User: The target is a Cro/CI family transcriptional regulator from Bacillales, and the binder is an antibody Fv.

Target sequence: MLKNSVREFRARFRFSQQDLADKIGVTRQTIGLIEKGDYAPSVTLALKIAAAFEVPVEEVFRLEGEI

Starting binder: VH: QVQLVQSGAEVKKPGASVKVSCKASGYNFTNTFINWMRQAPGQGLEWMGWIYTLLAMPKYADKFQGRVTFTLDTSISTAYMELSRLRSDDTAVYYCARKRRAQPALLYWGQGTLVTVSS VL: DVVMTQSPLSLPVTLGQPASISCRSSQSLVDFRGITYLHWYLQKPGQSPQLLIYKASNRASGVPDRFSGSGSGTDFTLKISRVEAEDVGVYYCMQNIQHIYTFGQGTKLEIK

Predicted structure:
Amino acid sequence: MLKNSVREFRARFRFSQQDLADKIGVTRQTIGLIEKGDYAPSVTLALKIAAAFEVPVEEVFRLEGEI
Amino acid sequence: QVQLVQSGAEVKKPGASVKVSCKASGYNFTNTFINWMRQAPGQGLEWMGWIYTLLAMPKYADKFQGRVTFTLDTSISTAYMELSRLRSDDTAVYYCARKRRAQPALLYWGQGTLVTVSS
Amino acid sequence: DVVMTQSPLSLPVTLGQPASISCRSSQSLVDFRGITYLHWYLQKPGQSPQLLIYKASNRASGVPDRFSGSGSGTDFTLKISRVEAEDVGVYYCMQNIQHIYTFGQGTKLEIK
Repeated sequence: MLKNSVREFRARFRFSQQDLADKIGVTRQTIGLIEKGDYAPSVTLALKIAAAFEVPVEEVFRLEGEI
Repeated sequence: QVQLVQSGAEVKKPGASVKVSCKASGYNFTNTFINWMRQAPGQGLEWMGWIYTLLAMPKYADKFQGRVTFTLDTSISTAYMELSRLRSDDTAVYYCARKRRAQPALLYWGQGTLVTVSS
Repeated sequence: DVVMTQSPLSLPVTLGQPASISCRSSQSLVDFRGITYLHWYLQKPGQSPQLLIYKASNRASGVPDRFSGSGSGTDFTLKISRVEAEDVGVYYCMQNIQHIYTFGQGTKLEIK
């Protein structure tokens, strides 16, 4: 299952969902779906989100499961 | 070795624009952040913003929004900073610096470019 | 914006003696993971800034162990255990916890 820290990073950077959506070029609803785990972003979108937070994509998105 | 080599000193009149280059070597230019700072004579460091090289995605400090533009020429591993509508208080040394995604600090800095704005 | 305040702004030191520089932020520099976004730079006369300490306490490669950083939250300290002549310059703290990076005013270290 794909897990993410988008909400936590948004709070760190003081971004609303709309602020992040505008920076990435998606809708606020898309950001909301990603945060809930209801929508898995494309690799390109995940990289854009991670770039907005200035961290590696693996710090924002991770697979949870087998070790 | 990692190097950031900046363009030479510039003298400009008020109202003009200046474009400073920052050529990177010794590392993969893509997937990094090129930050821009300036330092007025005898003053401290001031952050101007960055550009993410993979997507040409810029972020500007609020003070410079509307006057500064960051661009790239990836074919020659070069970042550019253009500052418009120059004023005398834009006289400063301008620095570029590389930030990697996994390293939050600015590890490698260019040598600096003096821009003098005088009437 | 996160305001960074350094003290002292001028620090005359006798060679071989310790030195301590304080940096205070207007907001916590620690994120939800416990990572601290406070970094220290030295700008020697006529040179570009160079990284000394990142994430409050980690020495950058090639930085002598007489330099150490400590603190968390909003109060941070850079210490030099024994000042050498090559340590002369201006020291800056910098934060990048949020979308805007800010530097302290700088502390000029001089040999007296």

What is the site like?

Model: It spans helices and adjoining loops, mixing alanines and phenylalanines with charged side chains. All structures and binding outcomes here are computed predictions, not measurements. HC and LC mark the binder's heavy and light chains, and numbering runs sequentially along each chain, without an antibody numbering scheme. Each variant is built on and compared with the reference, the best design so far.

User: Quick check on HC F33Y: gain, loss, or wash?

Model: A predicted gain, so this variant becomes the reference. In CDR-H1, Phe33 rests against target Ala51 and Glu54. Tyrosine keeps both contacts and adds a hydrogen bond to the Ala51 backbone, while HC Lys99 gains a salt bridge to Glu54. The hydroxyl probably helps by anchoring a ring that already fits.

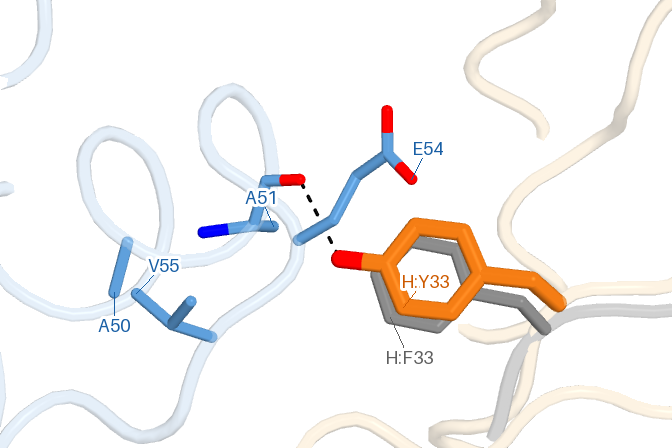
HC F33Y, with the old side chain gray, the new one orange, and target Ala50, Ala51, Glu54 and Val55 blue. Each close-up shows one of several predicted models, with close polar atoms joined by dashes; the text counts only contacts that most of the models share.

User: Is LC F32H expected to increase affinity?

Model: No, a decrease is expected. Phe32 in CDR-L1 lies against target Ser5, Glu8 and Phe9. Histidine instead meets Glu58 and hydrogen bonds to Glu59, and the binder shifts, rearranging its HC contacts. The smaller, more polar ring seems less suited to the original patch, and Phe32 stays.

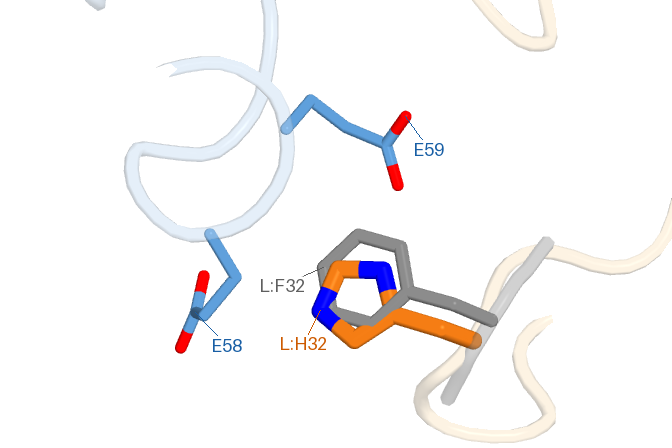
LC F32H beside target Glu58 and Glu59, with the old binder overlaid on the new pose.

User: Can you tell me whether HC M57Q+A102V weakens the binder or not?

Model: It is predicted to be far weaker, and neither change is kept. In the reference, Met57 in CDR-H2 contacts target Ala51, and Ala102 in CDR-H3 grazes target Pro56. The variant cannot be placed reliably on the target, so there are no new contacts to interpret, and either change could be responsible.

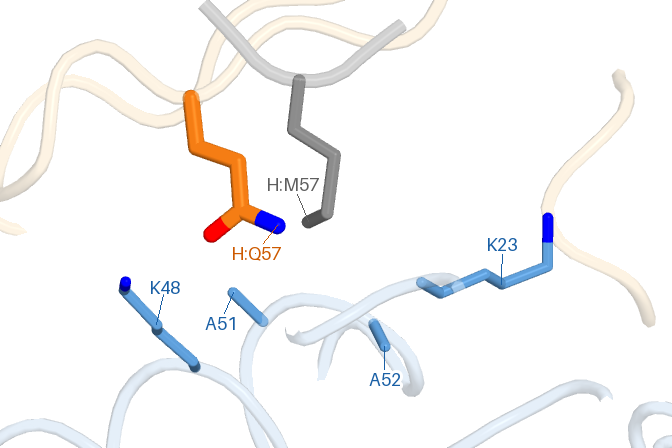
HC M57Q with target Lys23, Lys48, Ala51 and Ala52.

User: Classify LC I100P as affinity-enhancing, affinity-reducing, or neutral.

Model: Affinity-enhancing in the prediction, making it the new reference. Ile100 in CDR-L3 has no consistent target contact, and proline only brushes target Arg14. Next door, LC His99 trades its hydrogen bond to the target Phe13 backbone for packing on that residue and hydrogen bonds to Arg14 and Glu54. Proline restricts the backbone and may shape the loop favorably, even though LC Gln27 lets go of Arg14 and HC Met57 of target Ala51.

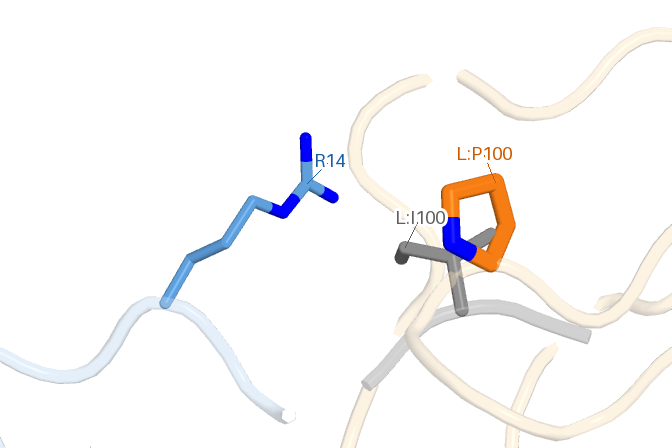
LC I100P beside target Arg14.

User: Which better describes HC P58T+L107D: stronger than the reference, or weaker?

Model: Stronger, as modelled, and both changes carry forward. Pro58 in CDR-H2 hardly reaches target Lys23, whereas Thr58 hydrogen bonds to it through its own backbone. HC Met57 regains target Ala51, though HC Lys99 loses its salt bridge. Position 107 in CDR-H3 makes no lasting target contact either way. Removing proline may let CDR-H2 settle closer, but the effects of the two changes cannot be separated.

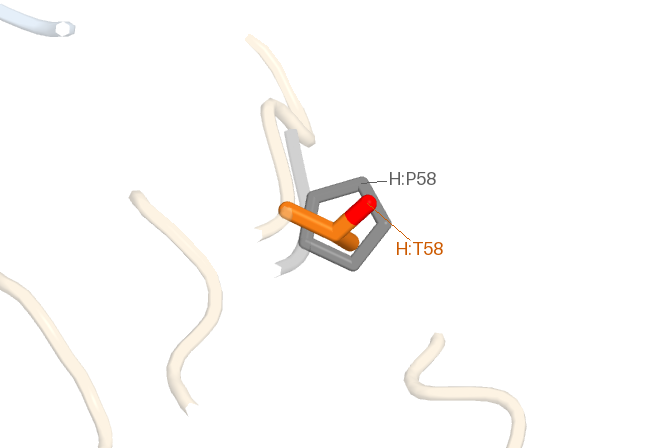
HC P58T, with no target residue near enough to be drawn.

User: Would LC I97L bind more weakly than the reference, or more strongly?

Model: Probably neither; they are predicted to be roughly equal, so Ile97 stays. Both isomers lean on target Arg12 from CDR-L3 and hydrogen bond to it through their backbone. LC Gln98 adds hydrogen bonds to target Arg12 and Arg14 without evident benefit.

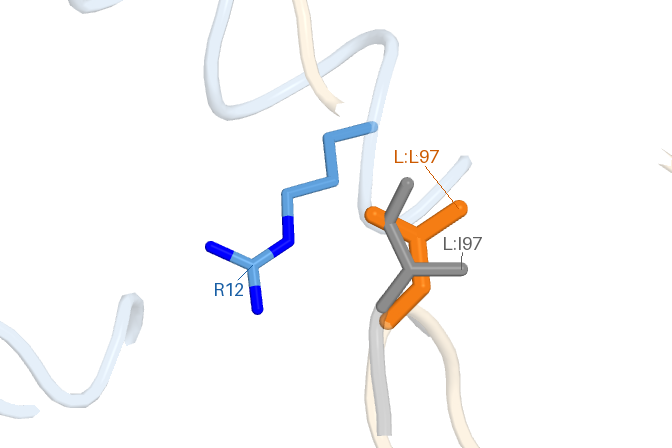
LC I97L beside target Arg12.

User: Gain, loss, or wash for LC R33K?

Model: A predicted wash, leaving the reference unchanged. Like arginine, lysine at this CDR-L1 position contacts target Phe9 and forms a salt bridge with Glu59, so either long, positive side chain seems to serve. The close approach to the like charge of target Arg12 disappears and LC Asp1 pairs with target Arg14, but with no net advantage.

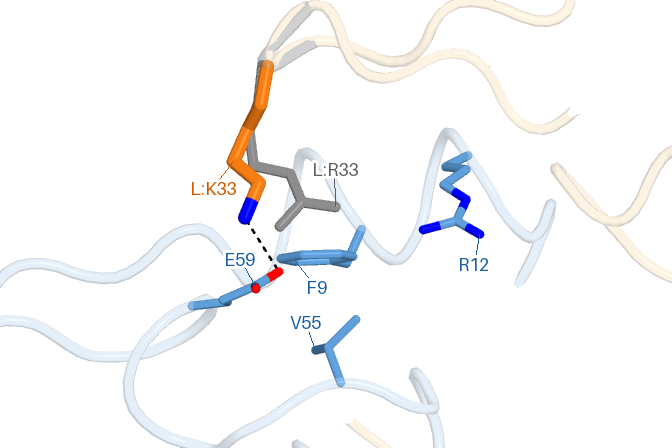
LC R33K with target Phe9, Arg12, Val55 and Glu59.

User: Should HC Y33R+L55F raise affinity?

Model: No, a decrease is expected, and the pair is dropped. Arg33 keeps the tyrosine's contacts with the target Ala51 backbone and Glu54. In CDR-H2, Phe55 extends the leucine's contact with target Lys48 to Leu47 and Ala51. Elsewhere, HC Arg101 loses its hold on target Val55. Added charge or bulk may disturb neighboring loops, but the contacts do not settle the cause.

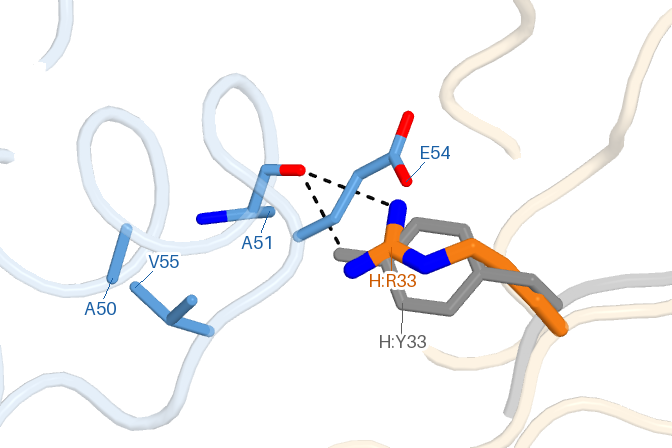
HC Y33R with target Ala50, Ala51, Glu54 and Val55.

User: I wonder whether or not HC M57K makes a weaker binder.

Model: A far weaker one is predicted, so Met57 stays. In the current reference, methionine nestles against target Lys23, Ala51 and Ala52. Lysine only skims Lys23, HC Thr58 loses its hydrogen bond there, and HC Lys59 ends up near that same positive charge. The likely cost is lost nonpolar packing combined with repulsion.

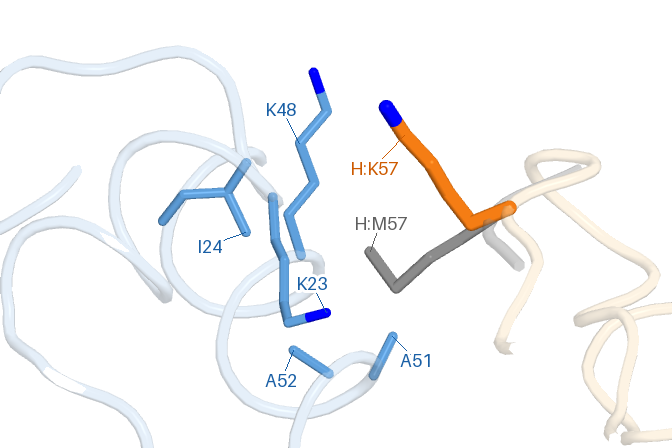
HC M57K with target Lys23, Ile24, Lys48, Ala51 and Ala52.

User: Is HC T58Q+K59W enhancing, reducing, or neutral?

Model: Neutral by prediction, and the reference holds. Gln58 preserves the hydrogen bond to target Lys23, as suits a bond made by the backbone. Trp59 lies against target Phe15 and Lys23, which Lys59 scarcely reaches. Lost contacts from LC Gln98 and His99 to target Arg14 may offset that packing.

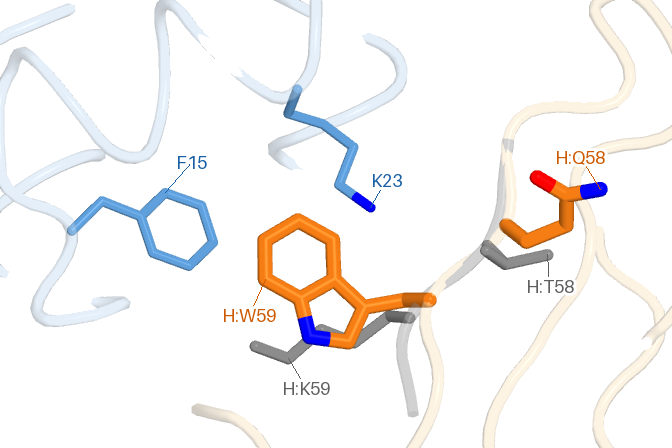
HC T58Q+K59W beside target Phe15 and Lys23.

User: Is LC R33L+I97V better described as stronger or weaker?

Model: Weaker, by a large predicted margin, so neither is kept. Leu33 loses the salt bridge to target Glu59 and most of the contact with Phe9. Val97 retains the backbone hydrogen bond to target Arg12 but no longer packs against it. Both side chains are shorter and one loses its charge, so either or both could explain the drop.

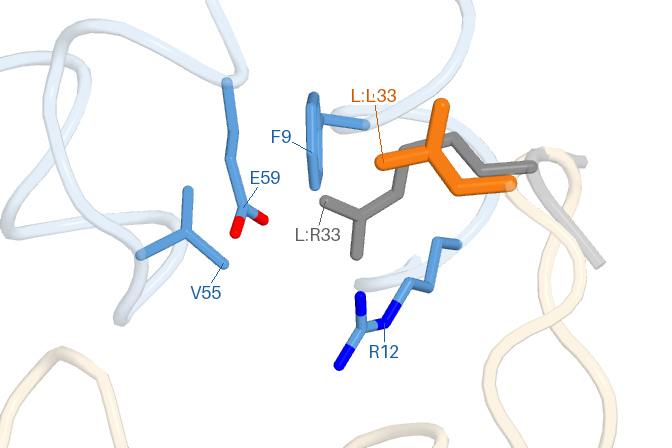
LC R33L with target Phe9, Arg12, Val55 and Glu59.

User: Would HC K59D bind less tightly than the reference, or more?

Model: Probably neither; modelled binding is about equal, and Lys59 remains. Aspartate replaces glancing contacts with target Phe15 and Lys23 by a salt bridge to Lys23. Pairing charges means stripping some water from them, which may cancel the attraction.

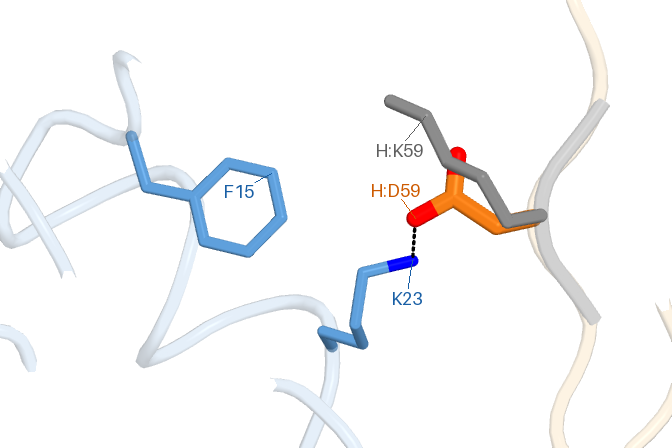
HC K59D beside target Phe15 and Lys23.

User: Quick check on HC K59N + LC Y101H: gain, loss, or wash?

Model: A computed wash, so the reference stands. HC Asn59 gains a hydrogen bond to target Lys23, while LC His101 in CDR-L3 loses the tyrosine's bond to target Glu54. HC Arg101 also releases target Val55, as HC Tyr33 and Ala102 add packing. These effects may balance, or each may be small.

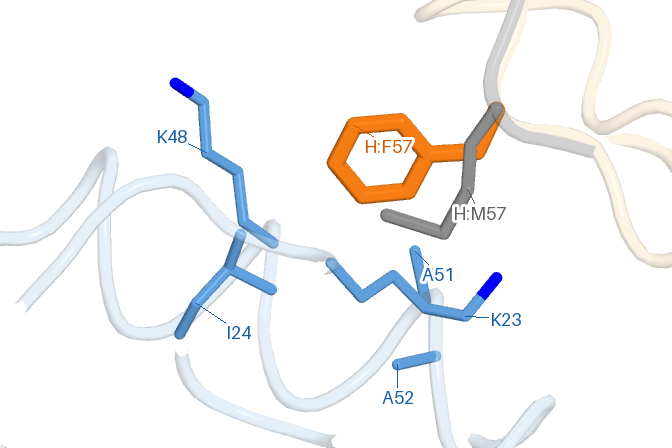
HC M57F with target Lys23, Ile24, Lys48, Ala51 and Ala52.

User: Is HC M57F expected to increase affinity?

Model: No, a decrease is expected, and Met57 is retained. Phenylalanine keeps target Ala51 and reaches Lys48, but gives up Lys23 and Ala52. Being nonpolar is apparently not enough: flexible methionine probably follows this surface better than a rigid ring.

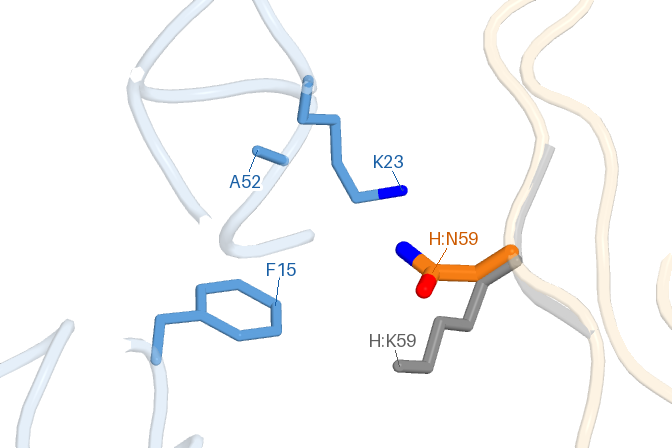
HC K59N with target Phe15, Lys23 and Ala52.

User: Can you tell me whether LC I97F+H99T weakens the binder or not?

Model: Not weaker, just equivalent in the prediction, and it is not adopted. Phe97 preserves the packing and backbone bond to target Arg12. Thr99 keeps the backbone bond to target Arg14 but loses the histidine's contacts with Phe13 and Glu54. New polar contacts from LC Asp1 and Gln98 may compensate.

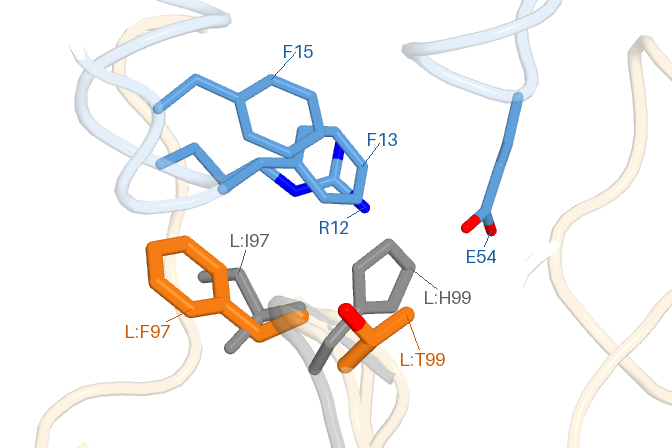
LC I97F+H99T with target Arg12, Phe13, Phe15 and Glu54.

User: How would you classify LC Y37E+H99S: enhancing, reducing, or neutral?

Model: Affinity-reducing, as predicted, so the reference stays. Glu37 in CDR-L1 still lies against target Arg12, swapping the tyrosine's hydrogen bond for a salt bridge. Ser99 loses target Phe13 and Glu54, as threonine does, but no new contacts appear elsewhere. The cost could lie there or in the missing tyrosine ring.

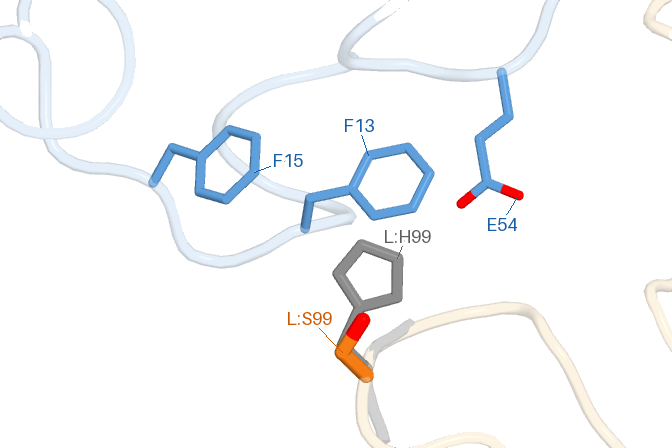
LC H99S with target Phe13, Phe15 and Glu54.

User: Which design comes out best overall?

Model: The one carrying HC F33Y+P58T+L107D and LC I100P, which is predicted to bind far better than the start.

Its sequence: VH: QVQLVQSGAEVKKPGASVKVSCKASGYNFTNTYINWMRQAPGQGLEWMGWIYTLLAMTKYADKFQGRVTFTLDTSISTAYMELSRLRSDDTAVYYCARKRRAQPALDYWGQGTLVTVSS VL: DVVMTQSPLSLPVTLGQPASISCRSSQSLVDFRGITYLHWYLQKPGQSPQLLIYKASNRASGVPDRFSGSGSGTDFTLKISRVEAEDVGVYYCMQNIQHPYTFGQGTKLEIK

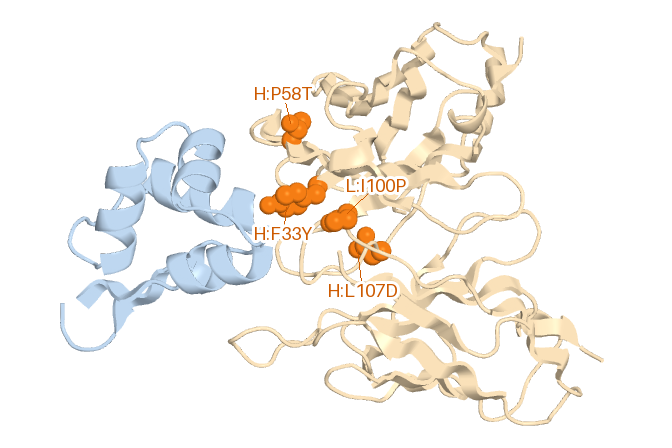
The final complex, with the target pale blue, the binder pale orange, and side chains that differ from the start as orange spheres.

User: What does this target want from a binder?

Model: The predictions favor aromatic, hydrogen-bonding side chains around target Ala51 and Glu54, especially HC Tyr33, accompanied by HC Trp50 and Tyr52. Between target Lys23, Ala51 and Ala52, they favor flexible, nonpolar methionine at HC 57, with the HC 58 backbone free to bond to Lys23. HC 59 accepts varied chemistry without clear gain.

On the other chain, they favor phenylalanine at LC 32 against target Phe9, and a long, positive side chain at LC 33 for target Glu59. Target Arg12 is met by LC Tyr37 and a sizable nonpolar residue at LC 97, while proline is preferred at LC 100, probably for loop shape.

They argue against lysine or phenylalanine at HC 57 and histidine at LC 32. HC M57Q+A102V, HC Y33R+L55F, LC R33L+I97V and LC Y37E+H99S are also disfavored, though only as pairs. A new polar contact looks most promising when the existing packing survives, and even then it does not guarantee a predicted gain.